A nanobody on the helices of an archaeal HEAT repeat protein

The surface that this nanobody covered was a row of helices on an archaeal HEAT repeat domain-containing protein. It mixed broad tryptophan rings with acidic and basic side chains. Every statement about binding that follows rests on computed structures and computed outcomes, with no experiment behind it.

The target sequence was: MTSERQERINEDLRSGERGRVVQALDSLNEMLRAREADDTSIPPLTVLLCDDDARIRREATWSVGKLAQNKAIDHAPLDRLIALLGDEDAEVRENAAWALGEGAGVGIGQEEAIERLNALLGDGSAQVRGMAVWALGRMAERMRLAHRSSIPLLEGLLDDKSLHVRKGAEWTLERIRALDPRT

The starting nanobody, 124 residues long, was: QVQLVESGGGLVQAGGSLRLSCAASERRFDRFDSGWFRQAPGKEREFVAAIRWFDFGTDYADSVKGRFTISRDNNKNTISLQMNSLKPEDTAVYYCAARDGPDGGYEPEDYDHWGQGTQVTVSS

Co-folded model of the target and the binder:
Amino acid sequence: MTSERQERINEDLRSGERGRVVQALDSLNEMLRAREADDTSIPPLTVLLCDDDARIRREATWSVGKLAQNKAIDHAPLDRLIALLGDEDAEVRENAAWALGEGAGVGIGQEEAIERLNALLGDGSAQVRGMAVWALGRMAERMRLAHRSSIPLLEGLLDDKSLHVRKGAEWTLERIRALDPRT
Amino acid sequence: QVQLVESGGGLVQAGGSLRLSCAASERRFDRFDSGWFRQAPGKEREFVAAIRWFDFGTDYADSVKGRFTISRDNNKNTISLQMNSLKPEDTAVYYCAARDGPDGGYEPEDYDHWGQGTQVTVSS
């Protein structure tokens, strides 16, 4: 049952007023860290995923990912998250990849994300590359969703400048190859 | 921007145990690589332990392997260092460190954010 606090937060998220929206996102963050929030915030967050202000998009995508990480989510705005993999802001791209990976952990995901995640394997940001690598591995591990097209791209990341990207690529390749041993 | 605050230091006899904790202000801390460093008087800051955010993979300095355990709690935005079988040579200021990128090794310059440190003193 949704708390009164979260109901008021959801009203403010829908308000259309920047100050109220920003304060509501901060208050939701507190509830999410305490594992007290449920997924009734998903509808207003889905709208905020398209906000003109990158700071609001960053917070909204983080909040969706956190709900998934907390296993407090039955539905996710997958089409919106997939679109955000192409966002102009690197932190939004990273958060979207993270949210898709966490969603896969609770069985929420769709194959259409893979092509967009593949594109992020060449991202200029090591944080974005690493998160995209991880999200692909989570989808393969938890949902058995994978494409062979990811393999040569991940193999290229075994020589990436970033240690975490290299380690993630190894981890993810292992999971993808396990689904189709002919590869 | 990211604030890291250590706690749990103190004075302990050789052979004893301490648990250090580090709390982070950044809500995205659950996607940071993090770790512990230490600095003894007259020495350079040295790596102690690290933990990766995504698989909780860990690495340890040889001098602490088997005695120290790093862990993390993403709901509390904390990392911890359980220090067992403490020796006088473990006496140092212990620092929590984090980075918001996947790059780097275990040198101090590979970390972007640092706590103020907590003193651990191991008496014989």

Residues were numbered sequentially along each chain, without an antibody scheme. A script chose the swaps, always making them on the best design so far, the current lead.

We began with R27L in CDR1, plus G101N and P102S in CDR3. The model predicted impaired binding and could not place the binder reliably. Binder R27 had formed a salt bridge with target E59 and leaned on N29 and W62, while P102 had sat against target A126 and H164. G101 had only grazed the target. Leucine cannot form a salt bridge, but any of the swaps could have been responsible.

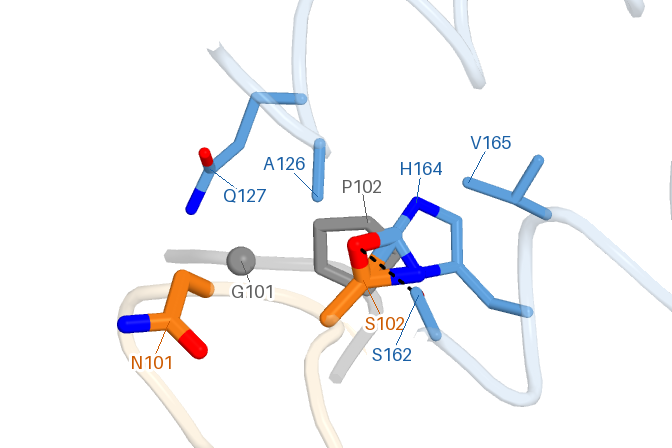
P102S and G101N near target Q127, S162 and H164, with old side chains gray, new ones orange and target residues blue. In every panel, a dashed line is a polar contact in that particular model; a bond that most other predictions lack is treated as absent in the text.

Predicted binding by the R27E, R28K variant trailed that of the current lead, with no dependable pose. Lysine kept the charge of binder R28, which had hardly met the target. Glutamate reversed the charge that had faced target E59, so repulsion was a plausible cause.

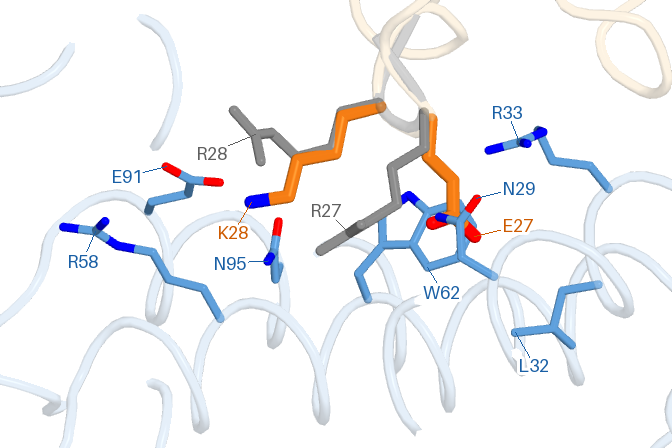
R27E and R28K, laid onto the earlier pose, near target N29, W62 and E91.

The model said that R27F with D30N weakened the interface, and it found no convincing placement. Binder D30 had paired with target K66 and hydrogen-bonded to Q69. These neutral replacements removed the charges behind both CDR1 salt bridges at once.

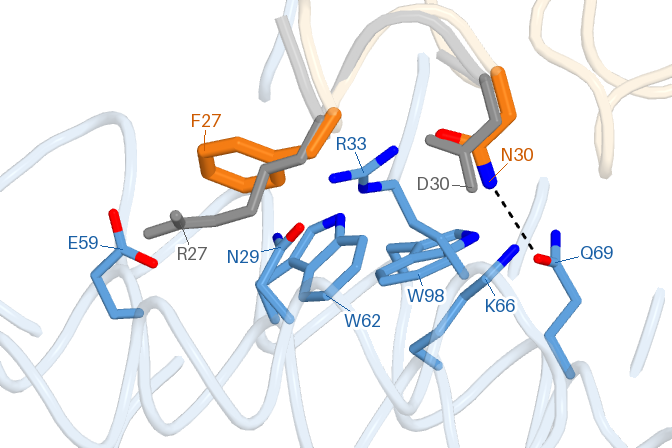
R27F and D30N near target E59, W62, K66 and Q69.

Carrying D30G, R31I, R99K and D103E, the binder formed a weaker predicted interaction, and its position was uncertain. Binder R31 had hydrogen-bonded to target N95 while lying along W98 and M131, and isoleucine lacks both its reach and its polar tip. Glycine removed the D30 side chain. The conservative CDR3 swaps affected residues with little or no contact, so I suspected CDR1. The starting design remained the lead.

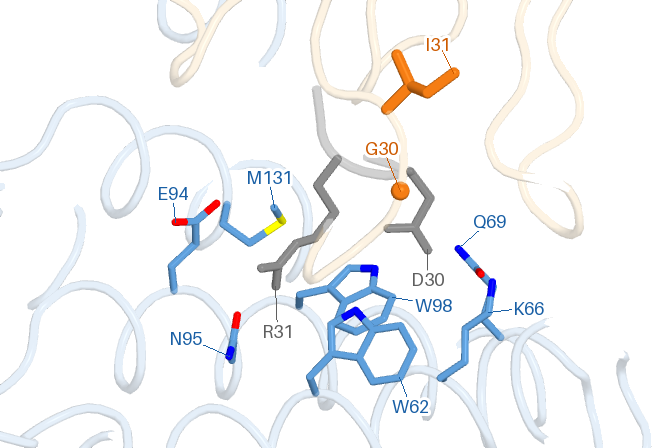
R31I and D30G, laid onto the earlier pose, near target K66, N95, W98 and M131.

For D100A with G104D, both in CDR3, the model predicted greatly improved binding. Both original residues had merely brushed the target. Now the pose shifted, and binder A100 rested on target H164, while D104 hydrogen-bonded to W171 and formed a salt bridge with R175, despite the like charge of nearby E174. Binder P102 reached target W134, and the F54 backbone bonded to R138. The aspartate looked like a new anchor, although the swaps were not tested apart. This design became the current lead.

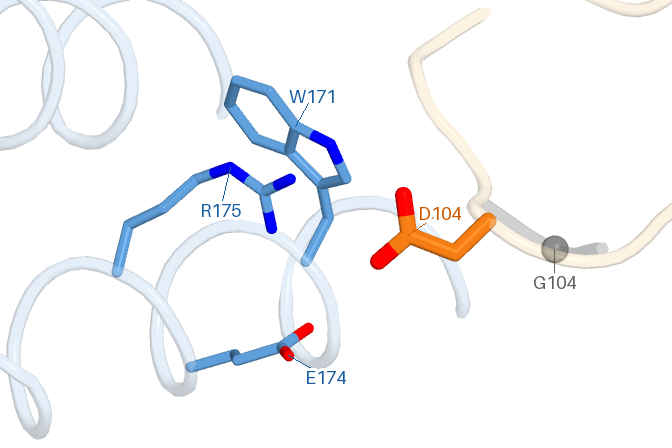
G104D beside target W171, E174 and R175, with the old binder laid onto the new pose.

Predicted binding by the G101L, P102T variant fell far behind the current lead. Leucine added contact with target G130 and H164, where glycine had made no steady contact. But the binder's proline had lain against target W134, G168 and W171, and threonine kept only W171. Binder R31 also left target M131, and F54 lost its bond to R138. The new packing apparently did not cover these losses.

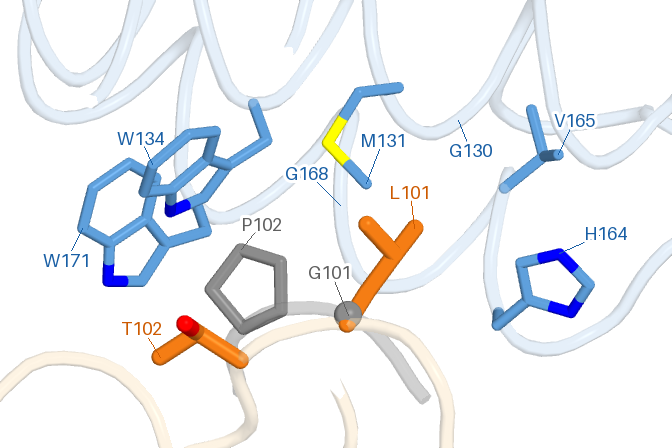
P102T and G101L near target G130, W134, H164 and W171.

The model said that R31Y, P102L and D104E together greatly weakened the interface, leaving no trustworthy pose. In the lead, binder R31 also paired with target E94, which tyrosine could not do. Leucine replaced the compact proline ring, and glutamate lengthened the side chain facing target R175. The contacts could not apportion the loss.

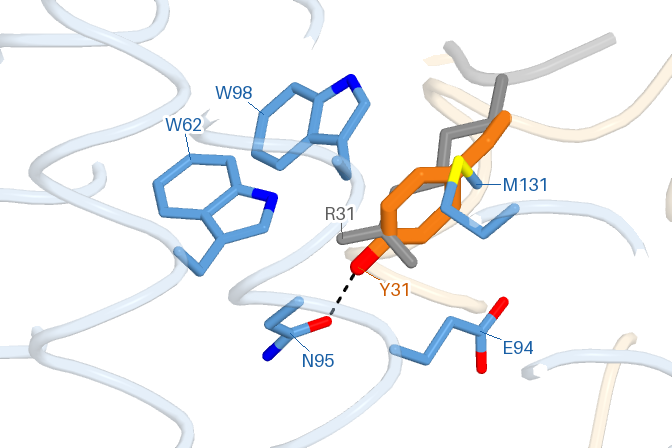
R31Y near target E94, N95, W98 and M131.

Carrying D55N and D103V, the binder formed a far weaker predicted interaction and could not be placed with confidence. Binder D55, in CDR2, had only skimmed target R138, and D103 had rested on K167. Each swap removed an acid near a positive side chain, but such modest contacts did not explain so large a drop.

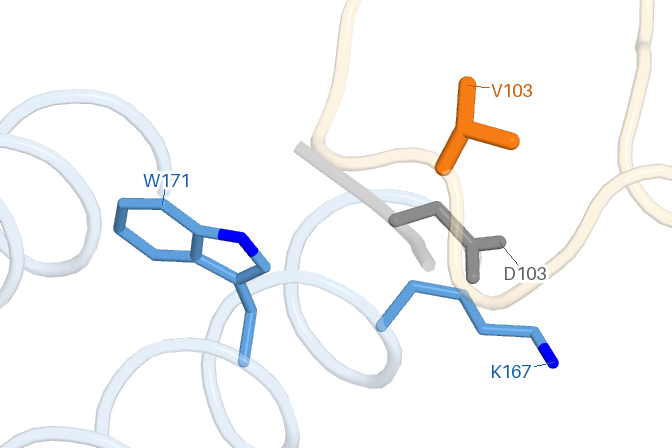
D103V, laid onto the earlier pose, near target K167 and W171.

For R31S, F54L and D55G, the model predicted severely impaired binding, with no settled pose. Binder F54 had spread across target W134, R138 and W171, and leucine offers no flat aromatic face for such neighbors. Serine was probably too short to replace R31 at target E94 and N95, while glycine removed the lightly engaged D55.

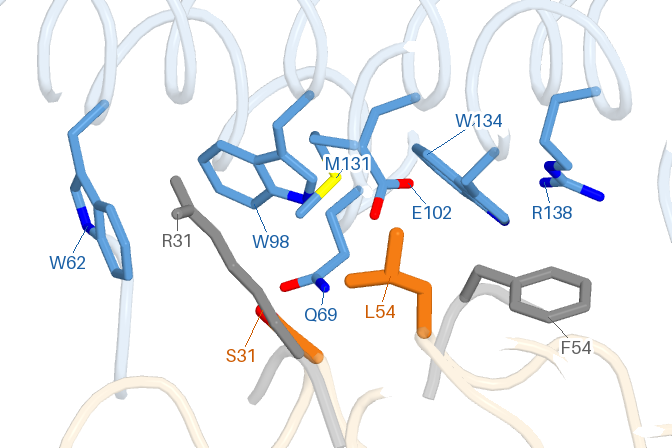
F54L and R31S, laid onto the earlier pose, near target W98, M131, W134 and R138.

Predicted binding by the R27Y, D30Q, P102M variant trailed the current lead by a wide margin, and its placement was unreliable. Binder R27 had bridged to target E59 and E91, and D30 to K66. Both charges disappeared, and a flexible methionine replaced the proline beside target W134 and W171.

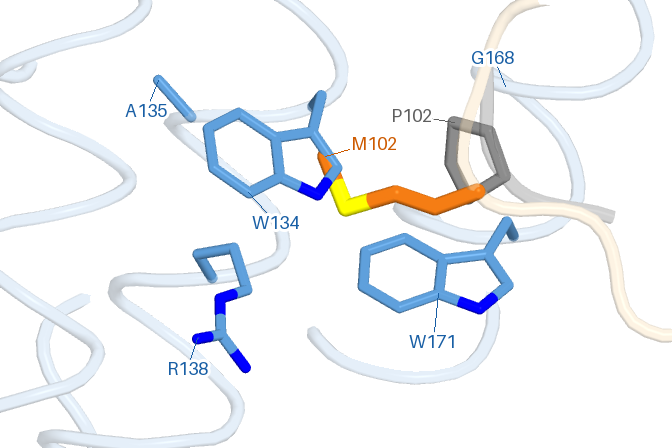
P102M, laid onto the earlier pose, near target W134, G168 and W171.

The model said that R31T, A100N and D104V weakened the interface considerably. The pose shifted. Binder T31 still touched target W98 and M131 but lost the arginine's bonds to E94 and N95. N100 traded packing on target H164 for a backbone bond to Q127, and V104 gave up W171 and R175. Losing polar anchors in both loops seemed the likely cost.

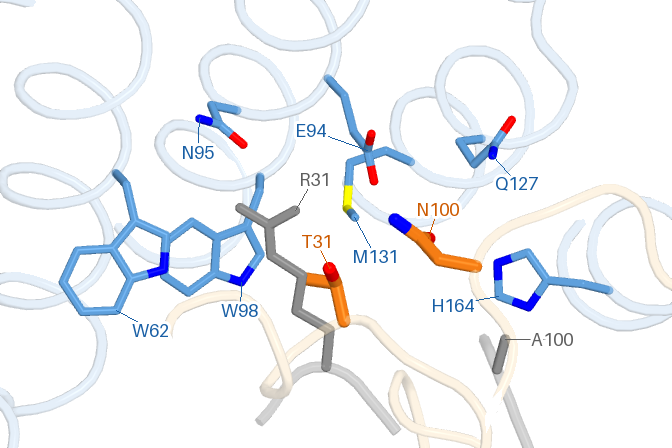
R31T and A100N near target E94, N95, Q127 and H164.

Carrying G101L, P102T and D103S, the binder formed a stronger predicted interaction and became the current lead. Binder L101 lay against target G130, M131 and H164, T102 kept only W171, and S103 touched K167 as the aspartate had. G101L and P102T alone had fared much worse on the same background, so D103S made the difference in this setting. Binder R31 held on to target M131 this time. Perhaps a small, neutral side chain let the loop settle better, but the contacts at 103 did not show why.

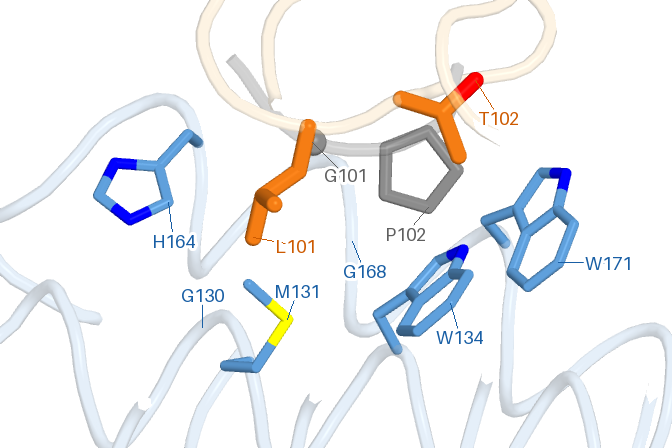
P102T and G101L near target G130, M131, H164 and W171.

For A100L with D112H, the model predicted sharply impaired binding. Binder L100 touched target H164 as alanine had, and H112 packed against L163 and H164, where aspartate had made only glancing contact. Yet binder R31, F54 and S103 lost their packing on target M131, W171 and K167, respectively. The added bulk may have nudged the binder out of place.

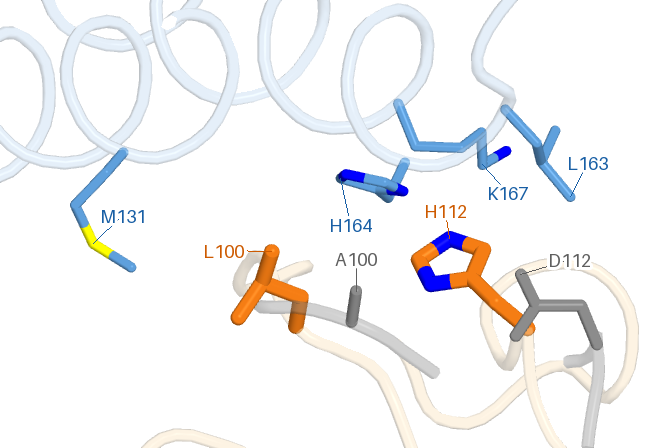
A100L and D112H near target L163, H164 and K167.

Predicted binding by the D30V, G105S variant surpassed that of the current lead, which it replaced. By then binder D30 had been only loosely touching target W62 and K66, so there was no salt bridge to sacrifice. Valine nestled against target W62 and Q69, with a backbone bond to Q69, and binder R27 regained its pairing with E59. S105 just reached target K167. Nonpolar packing on the tryptophan was a plausible source of the gain, though it was not isolated. Earlier swaps at 30 had all come with the loss of R27 or R31.

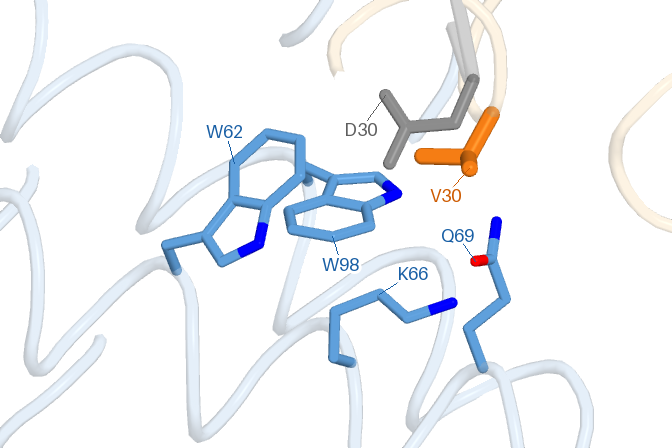
D30V near target W62, K66 and Q69.

The model said that R28K, S34A, L101Q and D110E together strengthened the interface, and all were carried forward. Binder Q101 kept contact with target H164 and added a hydrogen bond to the G130 backbone, something a leucine side chain cannot offer. K28 exchanged a salt bridge with target E94 for packing on W62, and position 34 stayed out of contact. E110 lost the aspartate's salt bridge to target K167, which now bonded to binder S105. No single swap could claim the gain.

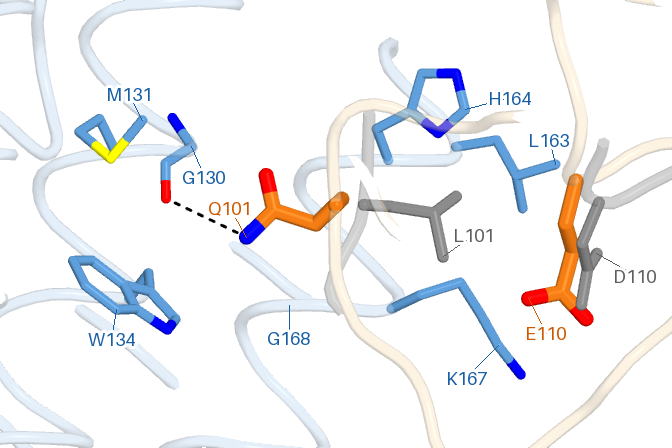
L101Q and D110E near target G130, H164 and K167.

That design was the best overall, with a confidently modelled interface and far better predicted binding than the start. It carried R28K, D30V, S34A, D100A, G101Q, P102T, D103S, G104D, G105S and D110E.

Its sequence was: QVQLVESGGGLVQAGGSLRLSCAASERKFVRFDAGWFRQAPGKEREFVAAIRWFDFGTDYADSVKGRFTISRDNNKNTISLQMNSLKPEDTAVYYCAARAQTSDSYEPEEYDHWGQGTQVTVSS

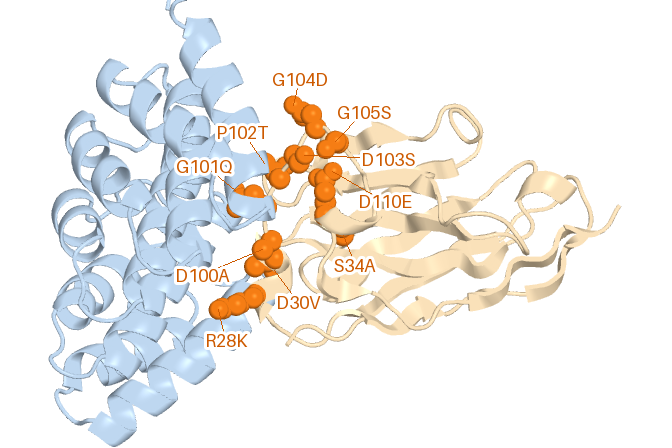
The final complex, with the target pale blue, the binder pale orange and side chains that differ from the start as orange spheres.

So what did this target want? In CDR1, the predictions favored arginine at 27 for target E59, and at 31 for E94 and N95, with valine at 30 against W62. In CDR2, the favored designs kept aromatic W53 and F54 against target W134, with F54 extending to R138 and W171. In CDR3, they had a small residue at 100, glutamine at 101 for the target's G130 backbone, serines at 103 and 105 beside K167, and aspartate at 104 facing R175.

The predictions disfavored designs that replaced R27, R31, F54 or D104, or added bulk at 100 and 112, although those swaps always came in combination. Proline at 102 gave way successfully only to threonine, and only alongside serine at 103, so that loop was best judged as a whole.